# Mutating a nanobody against a Persicobacter DUF3859 protein

An arginine in a loop, two positions along from a tryptophan, was the landmark of this site on a DUF3859 domain-containing protein from Persicobacter. The binder was a 116-residue nanobody (VHH). Nothing here was made or tested in a lab: all structures and binding effects are predictions.

Target: MARKKKTAEVQMINYGEYEKWDREQLSLPDFKKLTDRVPAELDREFGYVLKISKGKGKRITFRIEHPGVKDEAGRVRPPFTGEVPINKNEYLFYLGDSVFGPTIEDKIGPWRMVTYIDGEQVADKTIYVDPV

Starting nanobody: EVKLVESGGGLVQPGGSLRLSCAASGSIFSFFWMGWYRQTPGKQRDLVADILSSGRTSYGDSVKGRFTISRDNTKNTVYLQMNSLKPEDTAVYYCYGRFFSSDRYWGQGTQVTVSS

Modelled complex:
């Protein structure tokens, strides 16, 4: 009998606004509010949490398509990307960002947050940062 | 296995500079946070600086304007440029990294000593 490869199971636990993530906190950021909109105020934290089952040994990749966030030279940054290993079969993953300085205006707009596991899309959520 | 390896600590005179480096071993992975804490004997570990994968930085009040954190995502490496060093900056400096999950990683620490 050929051994079947495990298929990861993904559940979006929550999405929207979160409390600021304390670096000393052992858990993911505390969930604050189910929403797809946050005001353009400094340090507002937003994103989503995925529960990933049966994914140990697989690789998460992600993309955040921001509304035009600029670097120090005033150039628009490319989409934020990265890779994260899944090191256990019950895995919590937070994909998020915040309204940060030095200017708030380049954070206003849609933040499309896409997650893949071994190249397959498993989440795609847009959070809007609205002018106040 | 992901390990954080610090380098660049040492002895320096007041007013001098040091550059700390911290690199993740193994495959290239993206940390949500990378940064530095420091600890003096008998005290709790204090945030020195951190940097998000987006490039956003934060600094402890006592180092603002003197220290600069930077990050090379292609190398999974974080750097701390420490200028205008003072005796009170003497501490063990620990590299810190966290994935987009509850997984946390600390380096072994590197000693920085500022004295004449």
């Amino acid at each position: 009998m050929a051994r079947k490869k495990k298929t990861a199971e993904v559940q979006m636990i929550n999405y929207g606004e979160y409390e600021k993530w304390d670096r000393e906190q052992l858990s993911l950021p505390d969930f604050k509010k189910l929403t797809d909109r946050v005001p353009a105020e400094l340090d507002r934290e937003f994103g989503y949490v995925l529960k990933i089952s049966k994914g140990k040994g697989k690789r998460i990749t992600f993309r955040i398509e921001h509304p035009g966030v600029k670097d120090e030279a005033g150039r628009v940054r490319p989409p934020f990307t990265g890779e994260v290993p899944i090191n256990k079969n019950e895995y919590l993953f937070y994909l998020g960002d915040s309204v940060f300085g030095p200017t708030i205006e380049d954070k206003i707009g849609p933040w499309r947050m896409v997650t893949y596991i071994d190249g397959e899309q498993v989440a795609d959520k847009t959070i809007y940062v609205d002018p106040v | 296995e992901v390990k954080l390896v610090e380098s660049g600590g040492g002895l320096v005179q007041p007013g001098g500079s040091l550059r700390l480096s911290c690199a993740a071993s193994g495959s290239i992975f993206s940390f949500f946070w990378m940064g530095w804490y420091r600890q003096t004997p008998g005290k709790q570990r204090d945030l020195v600086a951190d940097i998000l994968s987006s490039g956003r930085t934060s600094y402890g009040d006592s180092v603002k304007g003197r220290f600069t954190i930077s990050r090379d995502n292609t190398k999974n490496t974080v750097y701390l440029q420490m200028n205008s060093l003072k005796p009170e900056d003497t501490a063990v400096y620990y590299c810190y990294g966290r994935f987009f999950s509850s997984d946390r990683y600390w380096g072994q620490g590197t000693q920085v000593t500022v004295s004449s």

Numbering runs sequentially along each chain, without an antibody scheme. Mutations always refer to the binder, and each mutant was compared with the parent sequence, meaning the best design up to that point.

## 1. Asp50Gly+Ser58Arg

Both CDR2 residues met target Arg23, Asp50 through a salt bridge and Ser58 through a hydrogen bond. With these mutations, engagement was predicted to be severely impaired, and the parent stayed.

No reliable pose emerged. Removing a negative charge and adding a positive one beside an arginine probably hurt, though this mutant could not separate the two effects.

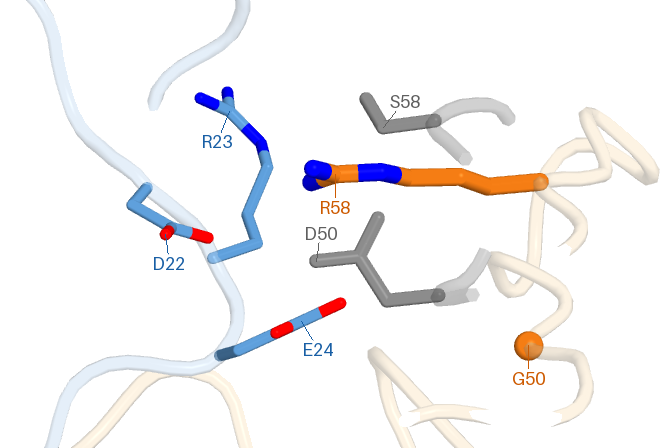
Asp50Gly+Ser58Arg near target Asp22, Arg23 and Glu24, with old side chains in gray, new ones in orange and target residues in blue. Only one of the repeated predictions is pictured each time, with dashes for its possible hydrogen bonds; the discussion ignores those that don't recur across predictions.

## 2. Trp33Glu

Trp33 in CDR1 packed against target Trp21 and Arg23. The computed result was weaker binding, so the mutation was dropped.

The mutant could not be placed with confidence. Glutamate might in principle pair with arginine, but it likely could not replace the indole's broad packing surface.

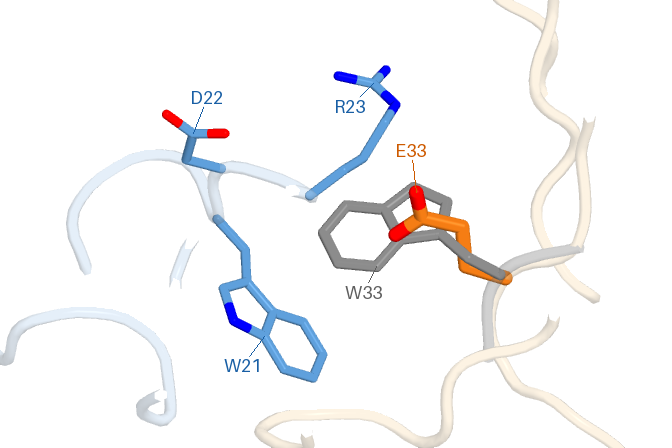
Trp33Glu overlaid on the parent's pose, beside target Trp21, Asp22 and Arg23.

## 3. Phe32Tyr+Ser54Tyr

Phe32 in CDR1 lay against target Trp21. Ser54 in CDR2 touched target Phe80 and Phe100, and its backbone hydrogen-bonded to target Arg77. Predicted binding stayed about where it was, and so did the parent sequence.

Both tyrosines kept the old contacts, and Tyr54 added packing and a hydrogen bond with target Asp97. The contacts did not explain why this brought no gain.

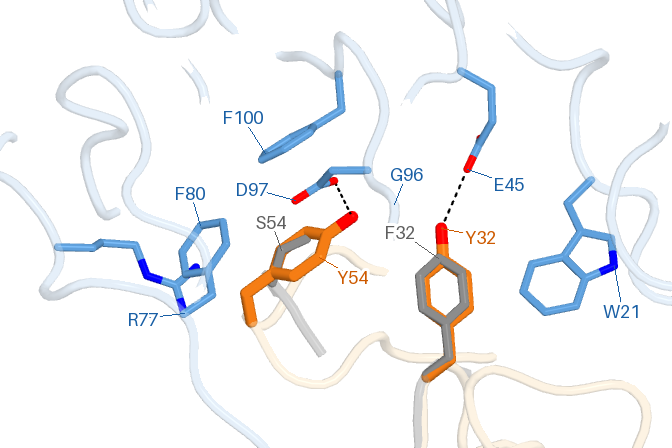
Phe32Tyr+Ser54Tyr with target Trp21, Arg77, Phe80, Asp97 and Phe100.

## 4. Phe32Met+Asp50Gln

These mutations replaced the ring against target Trp21 and the acid paired with target Arg23. The prediction read as a large loss in affinity, and neither was kept.

There was no dependable pose to inspect. Glutamine cannot form a salt bridge, so I suspected position 50, but Met32 may have contributed.

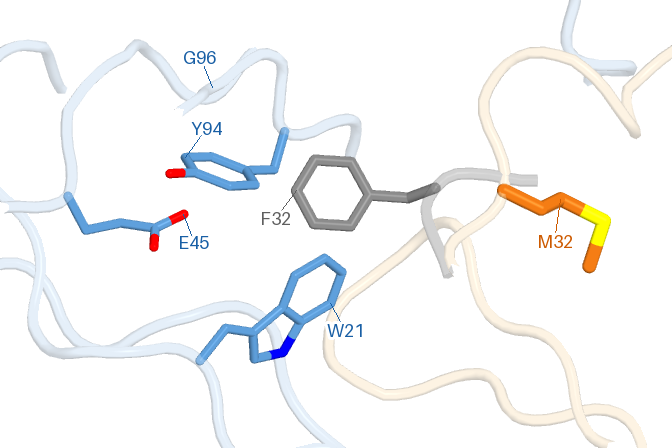
Phe32Met overlaid on the parent's pose, near target Trp21 and Tyr94.

## 5. Arg98Lys+Arg104His

In CDR3, Arg98 packed on target Trp21 and hydrogen-bonded to the Gln25 backbone. Arg104 touched target Leu26 and bonded to the Glu24 backbone. The pair boosted predicted binding and became part of the parent sequence.

Lys98 still touched Trp21 and now bonded to the target backbone at Asp22, Arg23 and Gln25. His104 kept Leu26 but lost the hydrogen bond. Elsewhere, binder Ser102 reached target Ser27, while binder Phe99 left target Val84 and Pro85. Lysine's compact ammonium group may have suited the loop's carbonyls, although neither mutation was tried alone.

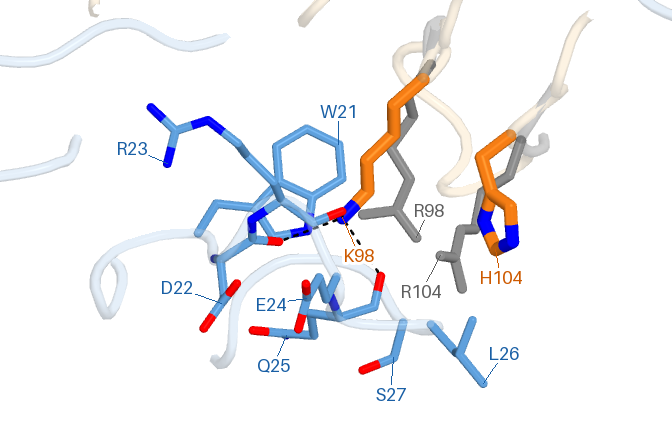
Arg98Lys+Arg104His along the target loop from Trp21 to Ser27.

## 6. Lys98Ser

Lys98 rested on target Trp21 and bonded to the loop backbone beyond it. With serine there, modelled engagement was greatly impaired, so lysine stayed.

No convincing pose was found. Serine presumably lacked the reach and positive charge that both arginine and lysine had offered.

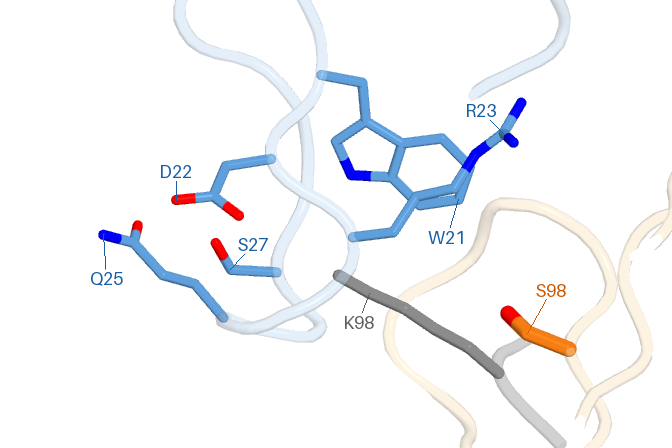
Lys98Ser beside target Trp21, Asp22, Arg23 and Gln25.

## 7. Phe32Ala+Phe99Ser

In this parent, Phe32 packed on target Trp21 and Tyr94, while Phe99 in CDR3 only grazed Trp21. The computation gave tighter binding, and both mutations were carried forward.

Ala32 still touched Trp21, and Ser99 remained marginal. Binder Ile28 gained contacts with target Arg59 and Glu83, and framework Tyr37 hydrogen-bonded to target Glu24. Binder Phe100 lost some packing. Shedding bulk may have let the loops settle differently, but the credit belonged to the pair.

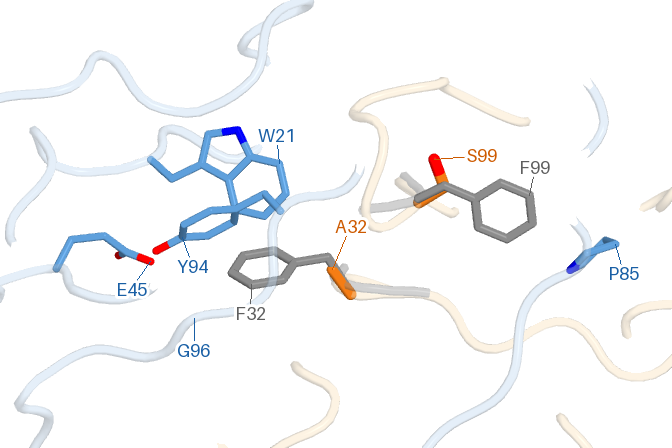
Phe32Ala+Phe99Ser near target Trp21, Pro85 and Tyr94.

## 8. Phe100Tyr

The binder's Phe100, in CDR3, packed on target Phe62 and Phe93 and formed a backbone-to-backbone hydrogen bond with target Tyr94. Predicted binding held steady with tyrosine, and the parent was retained.

Tyr100 kept those contacts and also touched target Leu95. The ring apparently did the same job with or without a hydroxyl.

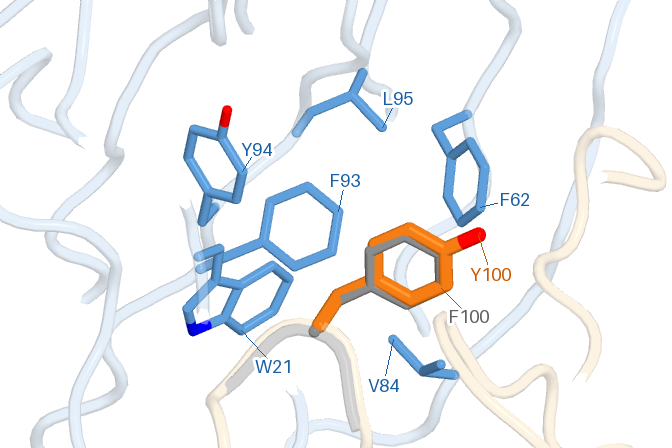
Binder Phe100Tyr among target Phe62, Phe93, Tyr94 and Leu95.

## 9. Ser54Asn

Ser54 sat against target Phe80 and Phe100. My read of the prediction was a gain in affinity, and Asn54 joined the parent sequence.

Asparagine kept that packing, bonded through its backbone to target Arg77, and both touched and hydrogen-bonded to target Asp97. Tyr54 had also reached Asp97 without a net gain, so a compact polar side chain may have mattered as much as the bond.

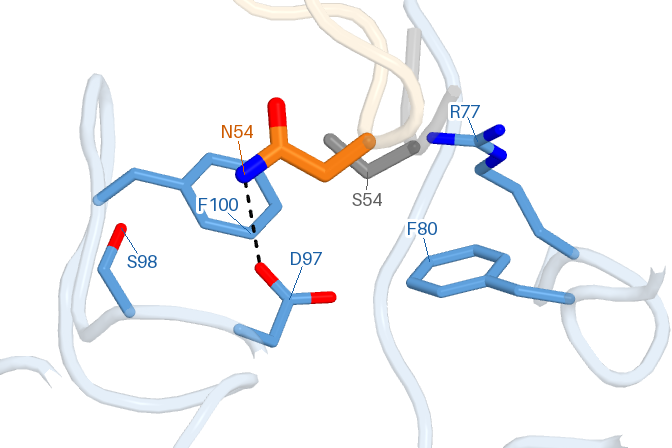
Ser54Asn with target Arg77, Phe80, Asp97 and Phe100.

## 10. Trp33Leu

Trp33 still lay against target Trp21 and Arg23. Leucine sharply reduced predicted binding and was discarded.

Leu33 only brushed Arg23. Binder Tyr37 lost its hydrogen bond to target Glu24, and binder Tyr96 lost its bond to the Arg23 backbone. Hydrophobicity alone seemed insufficient: the large, flat ring probably helped seat the whole target loop.

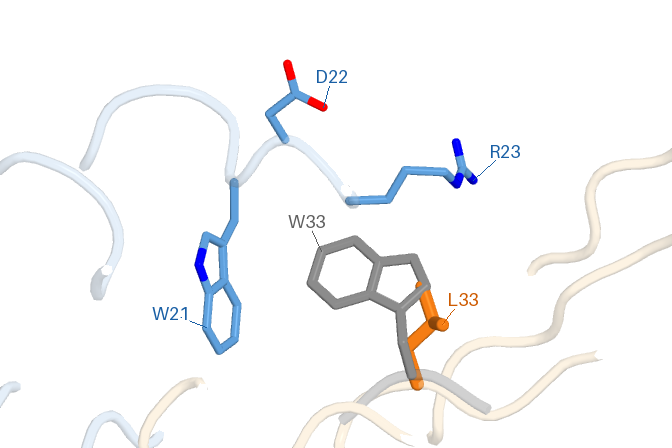
Trp33Leu beside target Trp21, Asp22 and Arg23.

## 11. Phe29Tyr+Phe100Tyr

Phe29 in CDR1 packed on target Pro85, and binder Phe100 on target Phe62 and Phe93. With tyrosine at both, engagement was expected to be preserved, and the parent stood.

Both rings kept their partners, and neither hydroxyl found a hydrogen bond to the target, which probably explained the lack of change.

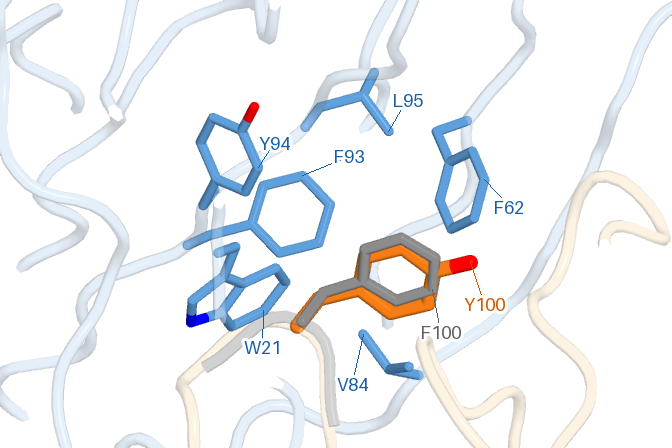
Binder Phe100Tyr, one mutation of this pair, with target Phe62, Phe93 and Tyr94.

## 12. Phe100Tyr+His104Gly

Binder Phe100 had the same aromatic partners, while His104 now packed on target Glu24 and Leu26 and bonded to the Gln25 backbone. Computed binding was weaker, so the pair was rejected.

Tyr100 kept its contacts, but Gly104 made no lasting ones, and binder Ser102 lost its bond to the target Leu26 backbone. Since Phe100Tyr had been neutral alone, losing the histidine was the likelier cause.

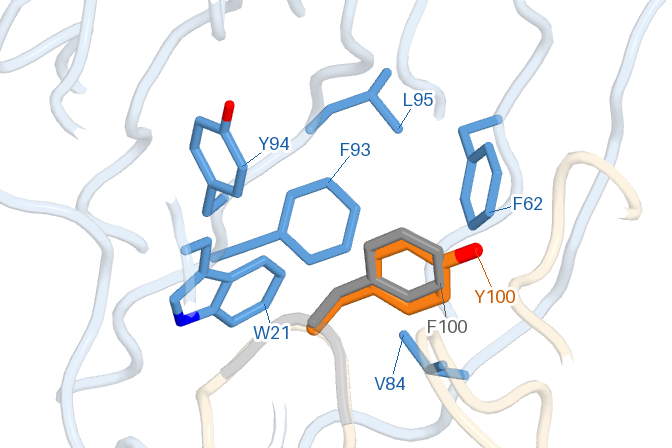
Binder Phe100Tyr, shown from the mutant that also carried His104Gly, with target Phe62, Phe93 and Tyr94.

## 13. Asn54Phe

Asn54 touched target Phe80 and Phe100 and hydrogen-bonded to target Asp97. With phenylalanine, predicted binding went down, and asparagine stayed.

Phe54 kept the backbone bond to target Arg77 and packed on target Phe62, Ile64 and Phe80, but left Asp97 and Phe100. The new hydrophobic contacts apparently did not repay those losses.

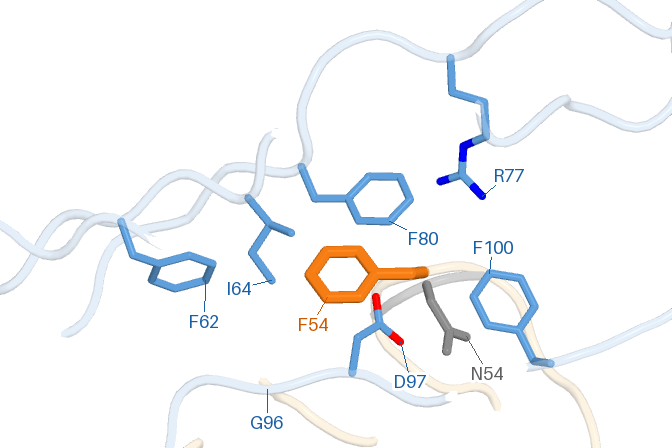
Asn54Phe among target Phe62, Ile64, Phe80, Asp97 and Phe100.

## 14. Ser58Arg

By now Ser58 had only glancing contact with target Arg23. The prediction pointed to a loss in affinity, and the mutation was not kept.

Arg58 packed against Arg23, bringing like charges together. Binder Leu47 and Tyr96 lost their contacts with Arg23, and Tyr37 lost target Glu24. Repulsion probably disturbed the loop, and may have contributed in mutant 1 too.

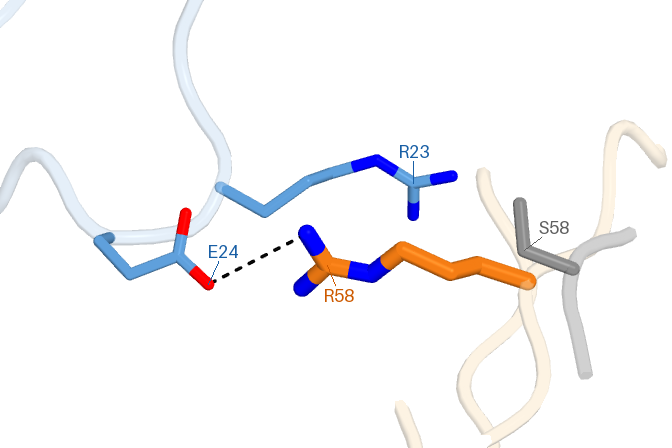
Ser58Arg next to target Arg23 and Glu24.

## 15. Ser30Thr+Tyr96Phe

Ser30 in CDR1 touched target Gly82 and hydrogen-bonded to the Glu83 backbone. Tyr96 in CDR3 bonded to the target Arg23 backbone. The pair did not appreciably alter predicted binding, so the parent remained.

Thr30 reproduced serine's contacts, Phe96 lost the hydrogen bond, and binder Phe29 gained packing on target Val84. Either the lost bond mattered little or the other changes offset it.

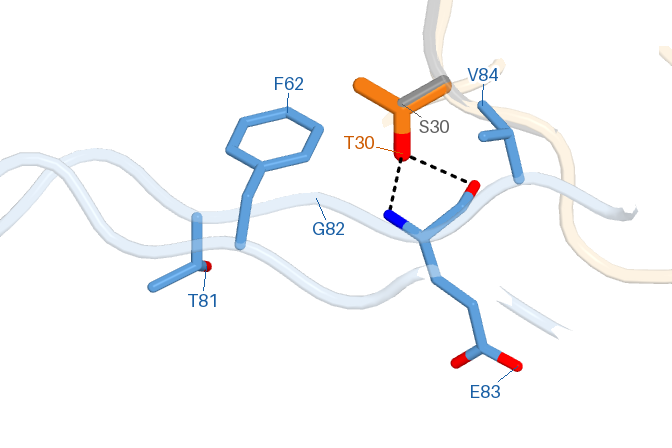
Ser30Thr beside target Gly82, Glu83 and Val84.

## 16. Phe29Ser+Trp33Pro

Phe29 covered target Pro85, and Trp33 lay against target Trp21 and Arg23. Engagement was predicted to be heavily impaired, and both mutations were dropped.

No trustworthy pose resulted. Losing Trp33 had already hurt twice, and proline could also have distorted CDR1, so the cost of Ser29 remained unknown.

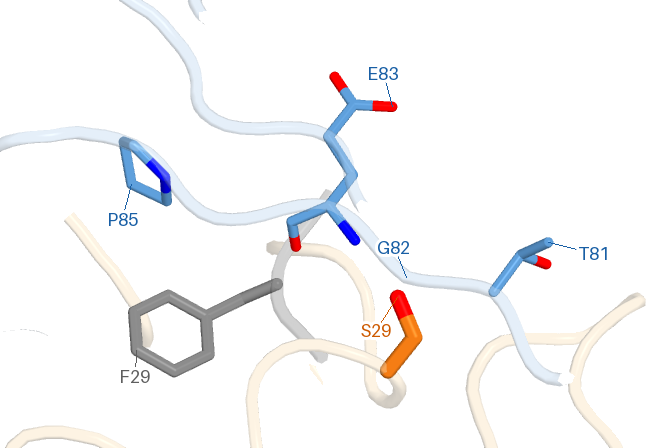
Phe29Ser overlaid on the parent's pose, near target Gly82, Glu83 and Pro85.

## What this target wants from a binder

The best design was mutant 9, carrying Phe32Ala+Ser54Asn+Arg98Lys+Phe99Ser+Arg104His. It had a confidently modelled interface and was predicted to bind far better than the start.

Final nanobody: EVKLVESGGGLVQPGGSLRLSCAASGSIFSFAWMGWYRQTPGKQRDLVADILSNGRTSYGDSVKGRFTISRDNTKNTVYLQMNSLKPEDTAVYYCYGKSFSSDHYWGQGTQVTVSS

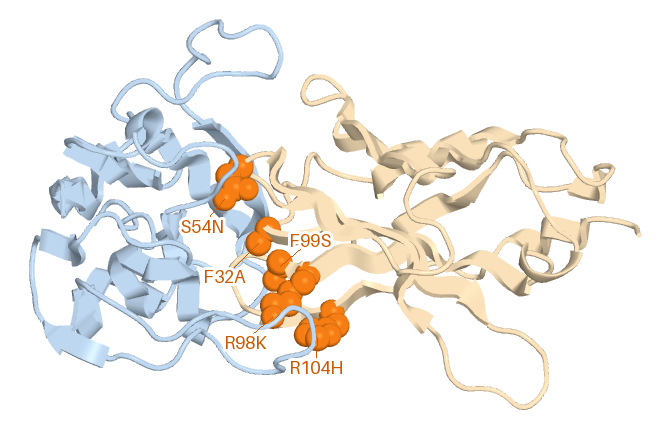
The final complex, with the target in pale blue, the binder in pale orange and the side chains that differ from the start as orange spheres.

The predictions favored a close fit to the target loop around Trp21 and Arg23. On the binder, that meant tryptophan at 33, a long cationic side chain at 98 for the loop's backbone, and probably an acid at 50, although Asp50 was never mutated alone. Histidine at 104 appeared to support the same loop.

Elsewhere, they favored a compact polar asparagine at binder position 54, facing target Asp97. Phenylalanine and tyrosine served about equally at 29, against target Pro85, and at 100, against target Phe62 and Phe93. Serine or threonine at 30 maintained the bonds to the target Glu83 backbone, and small residues at 32 and 99 were favored as a pair.

The predictions argued against replacing Trp33, cutting 98 down to serine or 104 to glycine, putting phenylalanine at 54, and placing a positive charge at 58 beside the target's arginine.